# Editing a nanobody against a MIP18 family-like protein

The target is a MIP18 family-like domain-containing protein from Planctomycetota, possibly a single domain of it. Its binding site is mostly loops, with a few helical residues, and mixes hydrophobic and polar groups.

Target sequence: MALSQDMVLEKLKNVIDPELFVNIVDLGLIYEIEVDADNPTTENQAEPQTEAVAGEDETPVEGSCVKIDMTMTSPACPAGPQLIAGAKKEVGSLEGVGAVEVKIVLDPPWTPDRMTEDAKDQLGIF

Starting nanobody: QVQLQESGGGLVQAGGSLRLSCAASGRFFSIITMGWFRQAPGKEREFVATILWSLGIPYYTDSVKGRFTISRDNAKNTVYLQMNSLKPDDTAVYYCAATVIVRDPYGRKVREKYWGQGTQVTVSS

Numbering runs sequentially along each chain, without an antibody scheme. All structures and binding changes here are computed, and none is confirmed by measurement.

The nanobody's CDR1 and CDR3 loops start against target Leu20, Phe21 and the stretch ending at Leu123. CDR2 reaches from target Glu19 and Thr73 to Pro112 and Ile125. Every edit is to the binder, and each variant is compared with the baseline, the best design so far.

## L55Q + Y59F

What is L55Q + Y59F likely to do to binding?

Result: Likely enhance it. In CDR2, Gln55 trades leucine's contact with target Cys77 for packing and a hydrogen bond at Thr73. Binder Phe59, lacking tyrosine's hydroxyl, loses target Asp113 but keeps Pro112 and Ile125 and adds Met115. A plain aromatic ring may suit this hydrophobic patch, though either edit could explain the gain. This variant becomes the baseline.

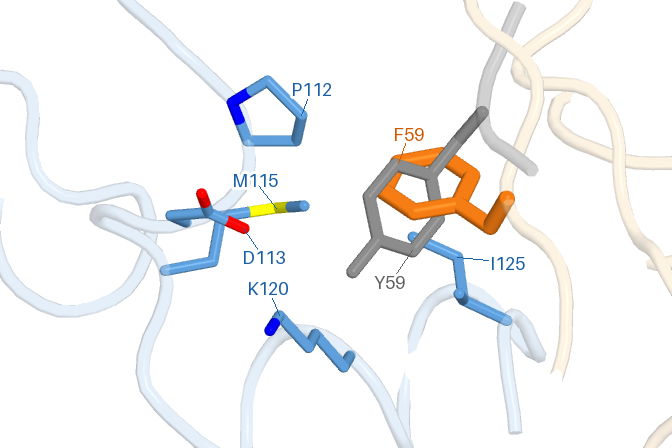
Y59F, with the old side chain in gray, the new one in orange, and target residues including Pro112, Asp113, Met115 and Ile125 in blue. In every panel, a dashed line is a polar contact in that particular model; only those that persist from model to model count as bonds in the text.

## F59Y + T99I + K109P

Claim: F59Y + T99I + K109P and the baseline bind about equally. True or false?

Result: False; the variant is predicted to bind far worse. Binder Tyr59 regains its hydrogen bond to target Asp113 but loses Met115. In CDR3, Ile99 still touches target Leu123 but lacks threonine's hydroxyl for bonding to its backbone, and Pro109 loses lysine's contact with target Phe21. Binder Gln55 also leaves target Thr73. These losses may outweigh the restored bond.

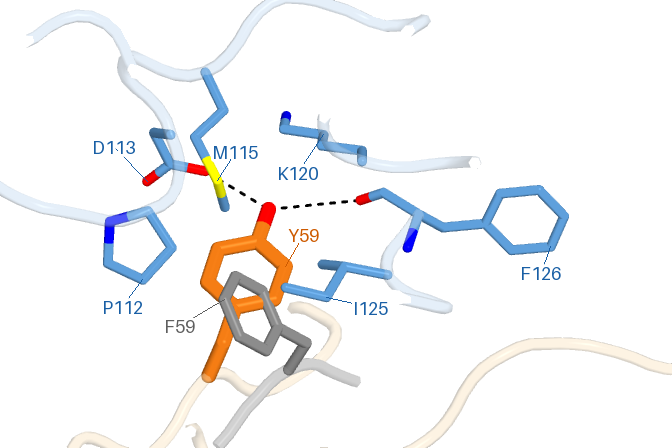
F59Y beside target Pro112, Asp113, Met115 and Ile125.

## I32V + T50F + L52V

Is I32V + T50F + L52V a predicted improvement over the baseline?

Result: No, it is a large step backward, with no reliable placement on the target. In the baseline, CDR1's Ile32 rests on target Leu20 and Leu123, binder Thr50 hydrogen-bonds to the backbone of target Ile125, and binder Leu52 only grazes the surface. The valines shorten hydrophobic side chains, while phenylalanine replaces a small hydrogen-bonding group with a ring that may not fit.

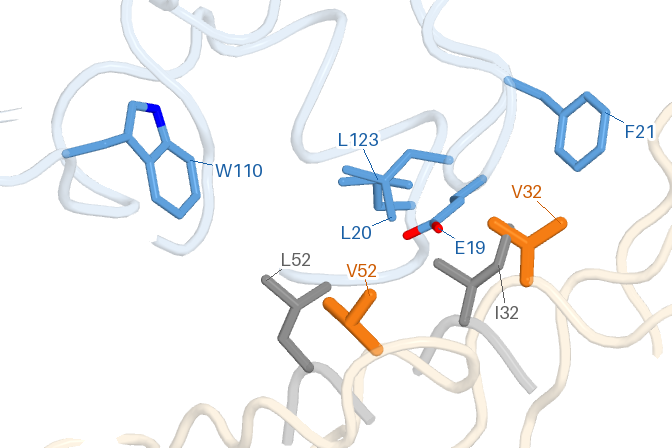
I32V and L52V near target Leu20, Phe21, Trp110 and Leu123.

## T33G + T99G + R111E

Were the binder to carry T33G + T99G + R111E, how would it fare?

Result: Likely far worse than the baseline, and its position is uncertain. Both binder threonines hydrogen-bond to the backbone of target Leu123, while CDR3's Arg111 bonds to that of target Phe21 and Gln122. Glycine has no side chain, and glutamate cannot donate hydrogen bonds as arginine does, so the variant probably loses these anchors.

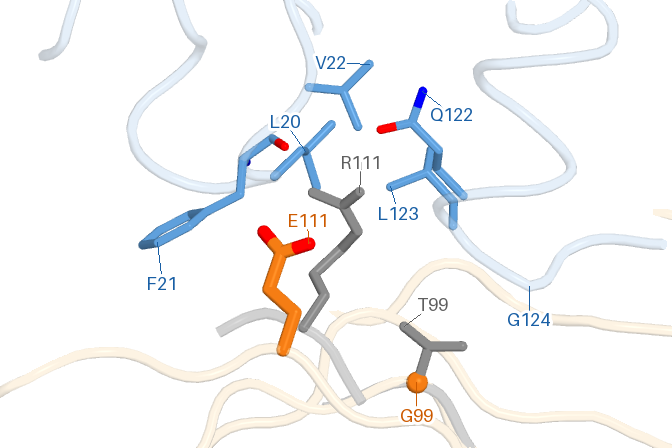
R111E and T99G, laid onto the baseline's pose, near target Phe21, Gln122 and Leu123.

## L52I + F59Y

What is L52I + F59Y likely to do to binding?

Result: Likely almost nothing. Binder Ile52 touches the target as lightly as leucine does. Binder Tyr59 hydrogen-bonds to target Asp113 and Lys120 but gives up Met115, and binder Gln55 switches from target Thr73 to Ser74. The added polar contacts bring no evident gain, though the edits could offset each other. The baseline stays.

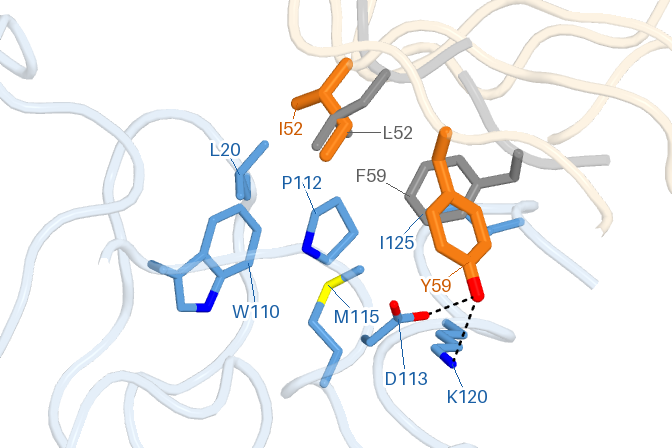
F59Y and L52I near target Trp110, Pro112, Asp113 and Lys120.

## T99V + I101V + R111H

Claim: T99V + I101V + R111H and the baseline bind about equally. True or false?

Result: False; predicted binding is far worse, with no dependable model of the complex. All the edits lie in CDR3. Val99 lacks the hydroxyl that bonds to target Leu123, and Val101 shortens a side chain resting on target Phe21. His111 may be too short to reach the backbone of target Phe21 and Gln122.

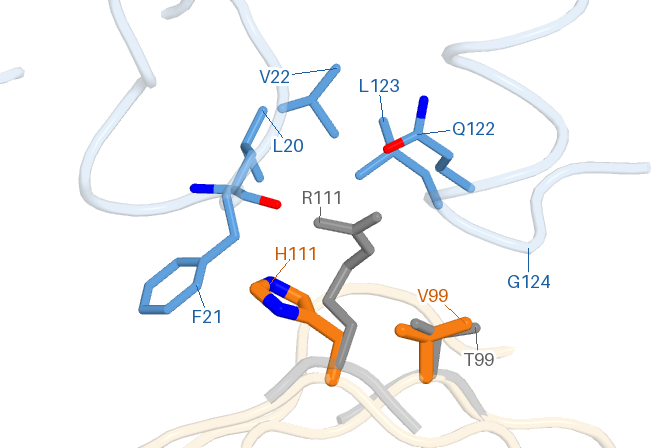
R111H and T99V, laid onto the baseline's pose, beside target Phe21, Gln122 and Leu123.

## L52I + Q55L + K109P

Is L52I + Q55L + K109P a predicted improvement over the baseline?

Result: Yes, a large one. Binder Ile52 now packs against target Ile125, where leucine merely brushed other residues. Binder Leu55 gives up the hydrogen bond to target Thr73 but nestles against both Thr73 and Trp110. Pro109 keeps lysine's contact with target Phe21 and may stiffen CDR3.

Closer hydrophobic fit plausibly outweighs the lost hydrogen bonds, which include binder Thr99's to target Leu123. L52I and K109P bring no gain in their earlier combinations, so context seems to matter. This variant becomes the baseline, carrying L52I, Y59F and K109P, with the original Leu55 restored.

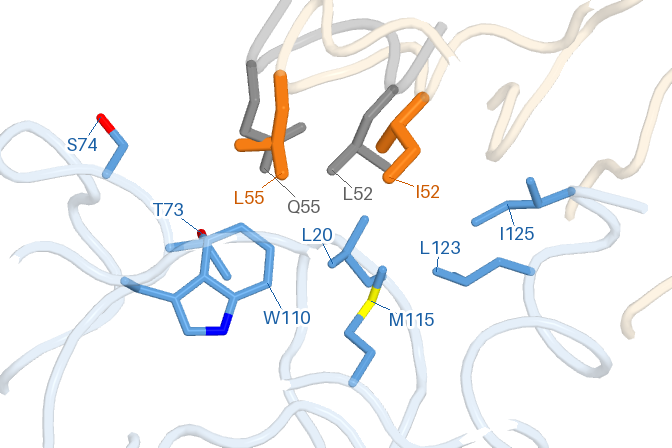
Q55L and L52I near target Thr73, Trp110 and Ile125.

## T33F + L55Y

Were the binder to carry T33F + L55Y, how would it fare?

Result: Likely far worse than the baseline, with no convincing fit. Binder Phe33 cannot make threonine's hydrogen bond to the backbone of target Leu123. Binder Tyr55 puts a larger ring where leucine meets target Thr73 and Trp110. Either could crowd the interface.

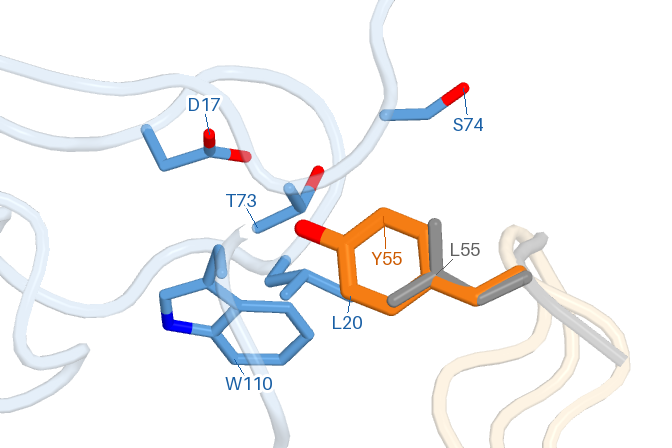
L55Y, laid onto the baseline's pose, near target Thr73, Ser74 and Trp110.

## I52L + F59I + P109T

What is I52L + F59I + P109T likely to do to binding?

Result: Likely diminish it greatly. Binder Leu52 moves from target Ile125 to Leu20, and binder Thr109 loses proline's hold on target Phe21. Binder Ile59 keeps the ring's partners, target Pro112 and Ile125. The unedited binder Thr50 loses both packing and its hydrogen bond at target Ile125, suggesting a looser grip on the target's tail.

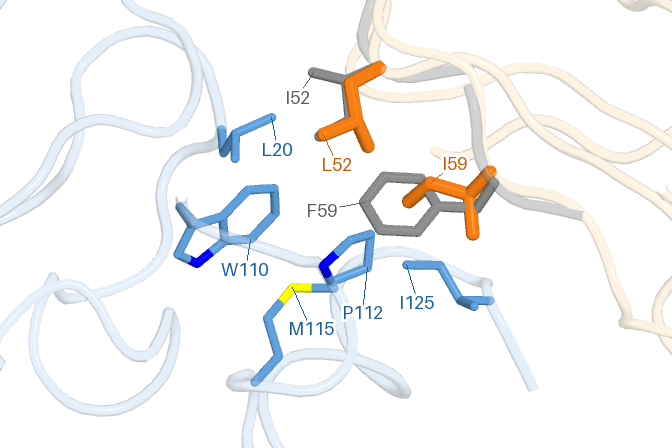
F59I and I52L, with the old binder laid onto the new pose, near target Leu20, Pro112 and Ile125.

## S30R + L55H

Claim: S30R + L55H and the baseline bind about equally. True or false?

Result: False; the variant is expected to bind far worse. In CDR1, Arg30 packs against target Phe21, which serine only grazes, and bonds to the backbone of target Pro18. Binder His55, however, leaves target Thr73 and Trp110 for Cys77, and binder Ile52 and Thr50 lose their packing and hydrogen bond, respectively, at target Ile125. The new contacts apparently cannot compensate.

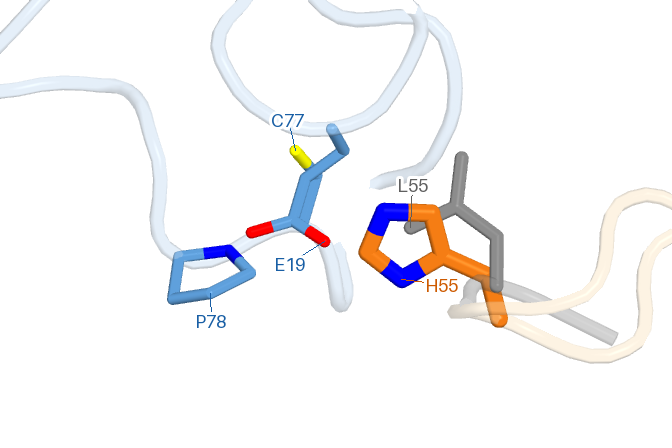
L55H, with the old binder laid onto the new pose, beside target Glu19, Cys77 and Pro78.

## I32Y + S54D

Is I32Y + S54D a predicted improvement over the baseline?

Result: No, it is a major step backward, and the pose is unreliable. Tyrosine may be too bulky where binder Ile32 meets target Leu20 and Leu123. Binder Ser54 lies lightly against target Glu19 and Leu20, so aspartate there could be repelled by the glutamate.

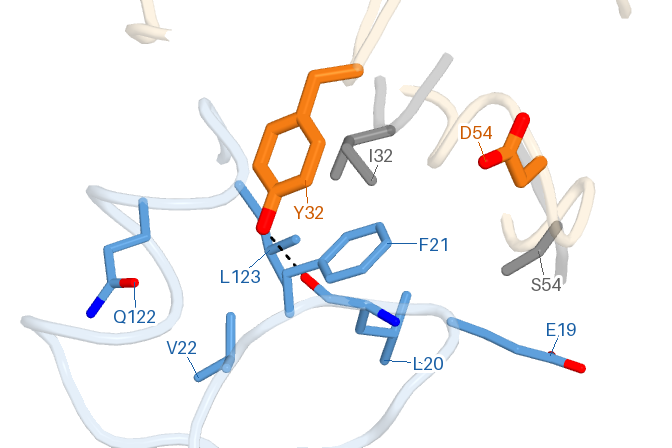
I32Y and S54D near target Glu19, Leu20 and Leu123.

## T33V + R111Q

Were the binder to carry T33V + R111Q, how would it fare?

Result: Likely far worse than the baseline. Binder Val33 resembles threonine in shape and still touches target Leu123, but loses the backbone hydrogen bond. Binder Gln111 keeps its packing on target Phe21 but loses Gln122 and arginine's backbone bonds. Packing alone seems insufficient at one or both positions.

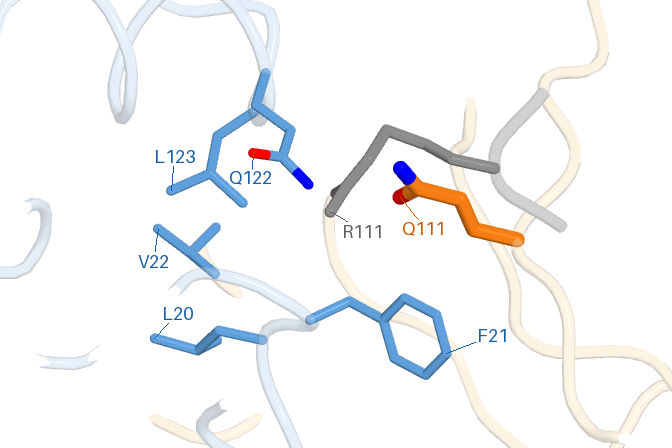
R111Q beside target Phe21, Gln122 and Leu123.

## T33L + F59W + R111T

What is T33L + F59W + R111T likely to do to binding?

Result: Likely diminish it sharply, and the binder shifts position. Binder Leu33 adds target Ile125 but loses the hydrogen bond to Leu123. Binder Trp59 spreads onto target Trp110 and Met115, while binder Thr111 forfeits arginine's backbone bonds and scarcely reaches target Gln122. Broader hydrophobic contact apparently does not replace those anchors.

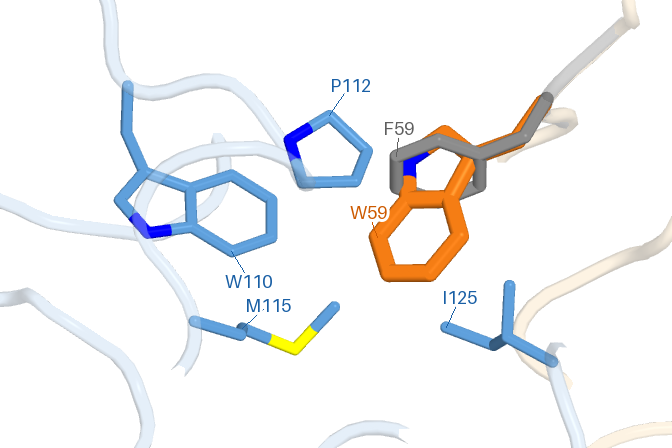
F59W, with the old binder laid onto the new pose, among target Trp110, Pro112, Met115 and Ile125.

## I32V + L55M + F59W

Claim: I32V + L55M + F59W and the baseline bind about equally. True or false?

Result: False; predicted binding is far worse. The shorter binder Val32 keeps target Leu20 but loses Leu123, and binder Met55 exchanges target Thr73 and Trp110 for Ser74. Binder Trp59 adds a hydrogen bond to target Asp113, yet binder Thr50 loses its bond to target Ile125. Every replacement is hydrophobic, which suggests that shape matters too.

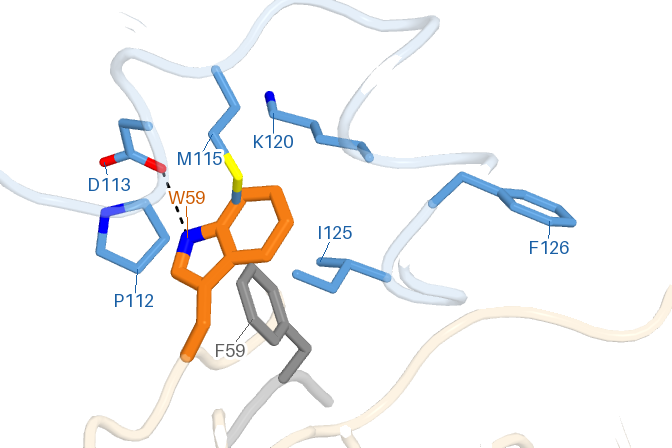
F59W beside target Pro112, Asp113 and Ile125.

## T33N + L55S + P109L

Is T33N + L55S + P109L a predicted improvement over the baseline?

Result: No, it falls far behind, with no trustworthy pose. Binder Asn33 changes the shape of the polar group facing target Leu123. Binder Ser55 offers little surface for target Thr73 and Trp110, and binder Leu109 removes proline's constraint beside target Phe21. Any of these could contribute.

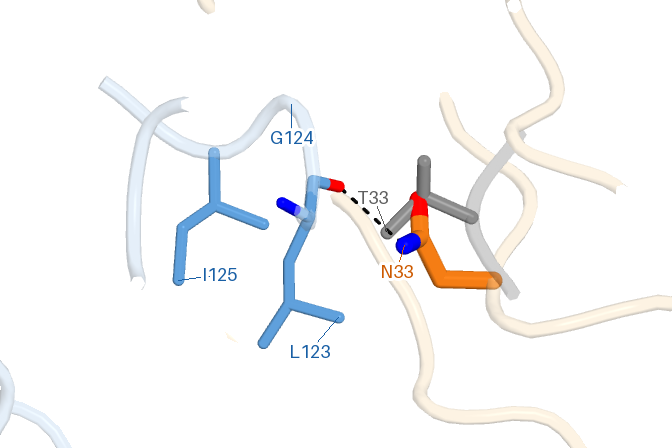
T33N near target Leu123, Gly124 and Ile125.

## I32A + F59V + R111L

Were the binder to carry I32A + F59V + R111L, how would it fare?

Result: Likely much worse than the baseline. Binder Ala32 only skims target Leu20 and Leu123, while binder Val59 keeps target Pro112 and Ile125 and adds Phe126. Binder Leu111 still lies against target Phe21 and Gln122, but its side chain cannot bond to their backbone. Thinner packing and missing hydrogen bonds plausibly share the cost.

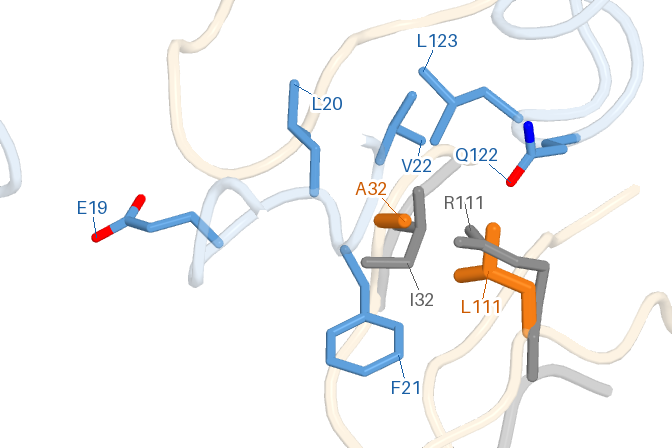
R111L and I32A near target Leu20, Phe21, Gln122 and Leu123.

## T33N + I57F + F59N

What is T33N + I57F + F59N likely to do to binding?

Result: Likely diminish it severely. Binder Asn33 preserves the hydrogen bond to target Leu123, and binder Phe57 retains isoleucine's contact with target Pro112. The polar binder Asn59 keeps target Ile125 but loses Pro112, and binder Thr50 loses its bond to target Ile125. Keeping the anchor at position 33 is apparently not enough.

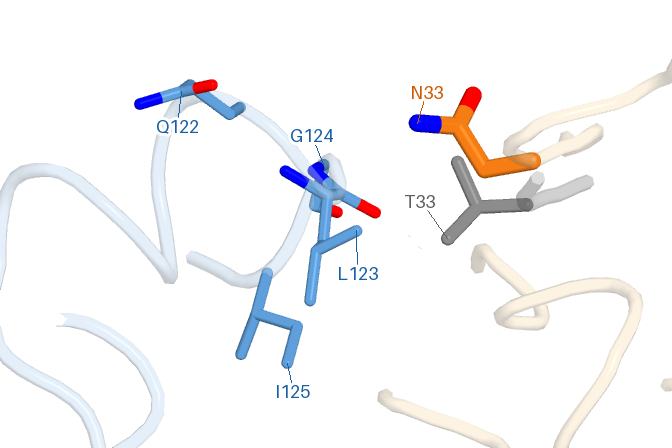
T33N beside target Gln122, Leu123, Gly124 and Ile125.

## S30T + S54W + I101Y

Claim: S30T + S54W + I101Y and the baseline bind about equally. True or false?

Result: False; the variant is predicted to bind far worse and cannot be placed with confidence. Binder Thr30 is a modest change at the edge of target Phe21. Large rings replace binder Ser54, near target Glu19 and Leu20, and binder Ile101, against target Phe21. Crowding is plausible, but no contacts establish the cause.

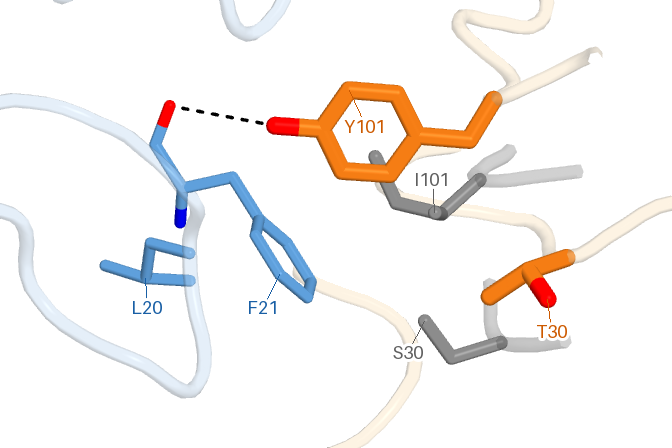
I101Y and S30T near target Leu20 and Phe21.

## The best design

The best design carries L52I + Y59F + K109P. It is predicted to bind far better than the starting nanobody, with a confidently modelled interface.

Final sequence: QVQLQESGGGLVQAGGSLRLSCAASGRFFSIITMGWFRQAPGKEREFVATIIWSLGIPFYTDSVKGRFTISRDNAKNTVYLQMNSLKPDDTAVYYCAATVIVRDPYGRPVREKYWGQGTQVTVSS

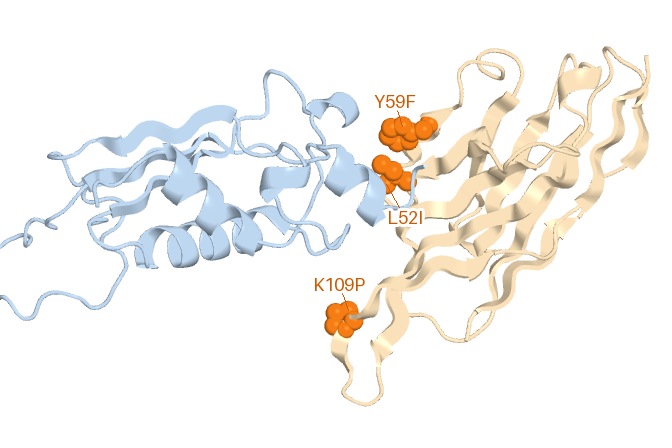
The final complex, with the target in pale blue, the binder in pale orange and side chains that differ from the start as orange spheres.

## What this target wants

The predictions favor closely fitted hydrophobic side chains held by hydrogen bonds to the target's backbone. Since every variant combines edits, preferences at single positions remain inferences.

The favored anchors are small hydroxyl-bearing residues, binder Thr33 and Thr50, at target Leu123 and Ile125, and a long donor, binder Arg111, at target Phe21 and Gln122. Every variant replacing any of them is predicted to bind far worse.

Around these, the predictions favor branched hydrophobic residues: binder Ile32 on target Leu20 and Leu123, Ile52 on target Ile125, Leu55 on target Thr73 and Trp110, and Ile57 on target Pro112. An aromatic ring at binder position 59, phenylalanine in the best design, covers target Pro112 and Ile125. Binder Ile101 and Pro109 meet target Phe21, binder Thr99 rests on target Leu123, and the unedited framework residues Phe37 and Phe47 cover target Phe126.

The predictions argue against shrinking binder Ile32, putting large rings at binder positions 32, 33, 50, 54, 55 or 101, and gaining peripheral hydrogen bonds at the expense of the grip on target Leu123 and Ile125.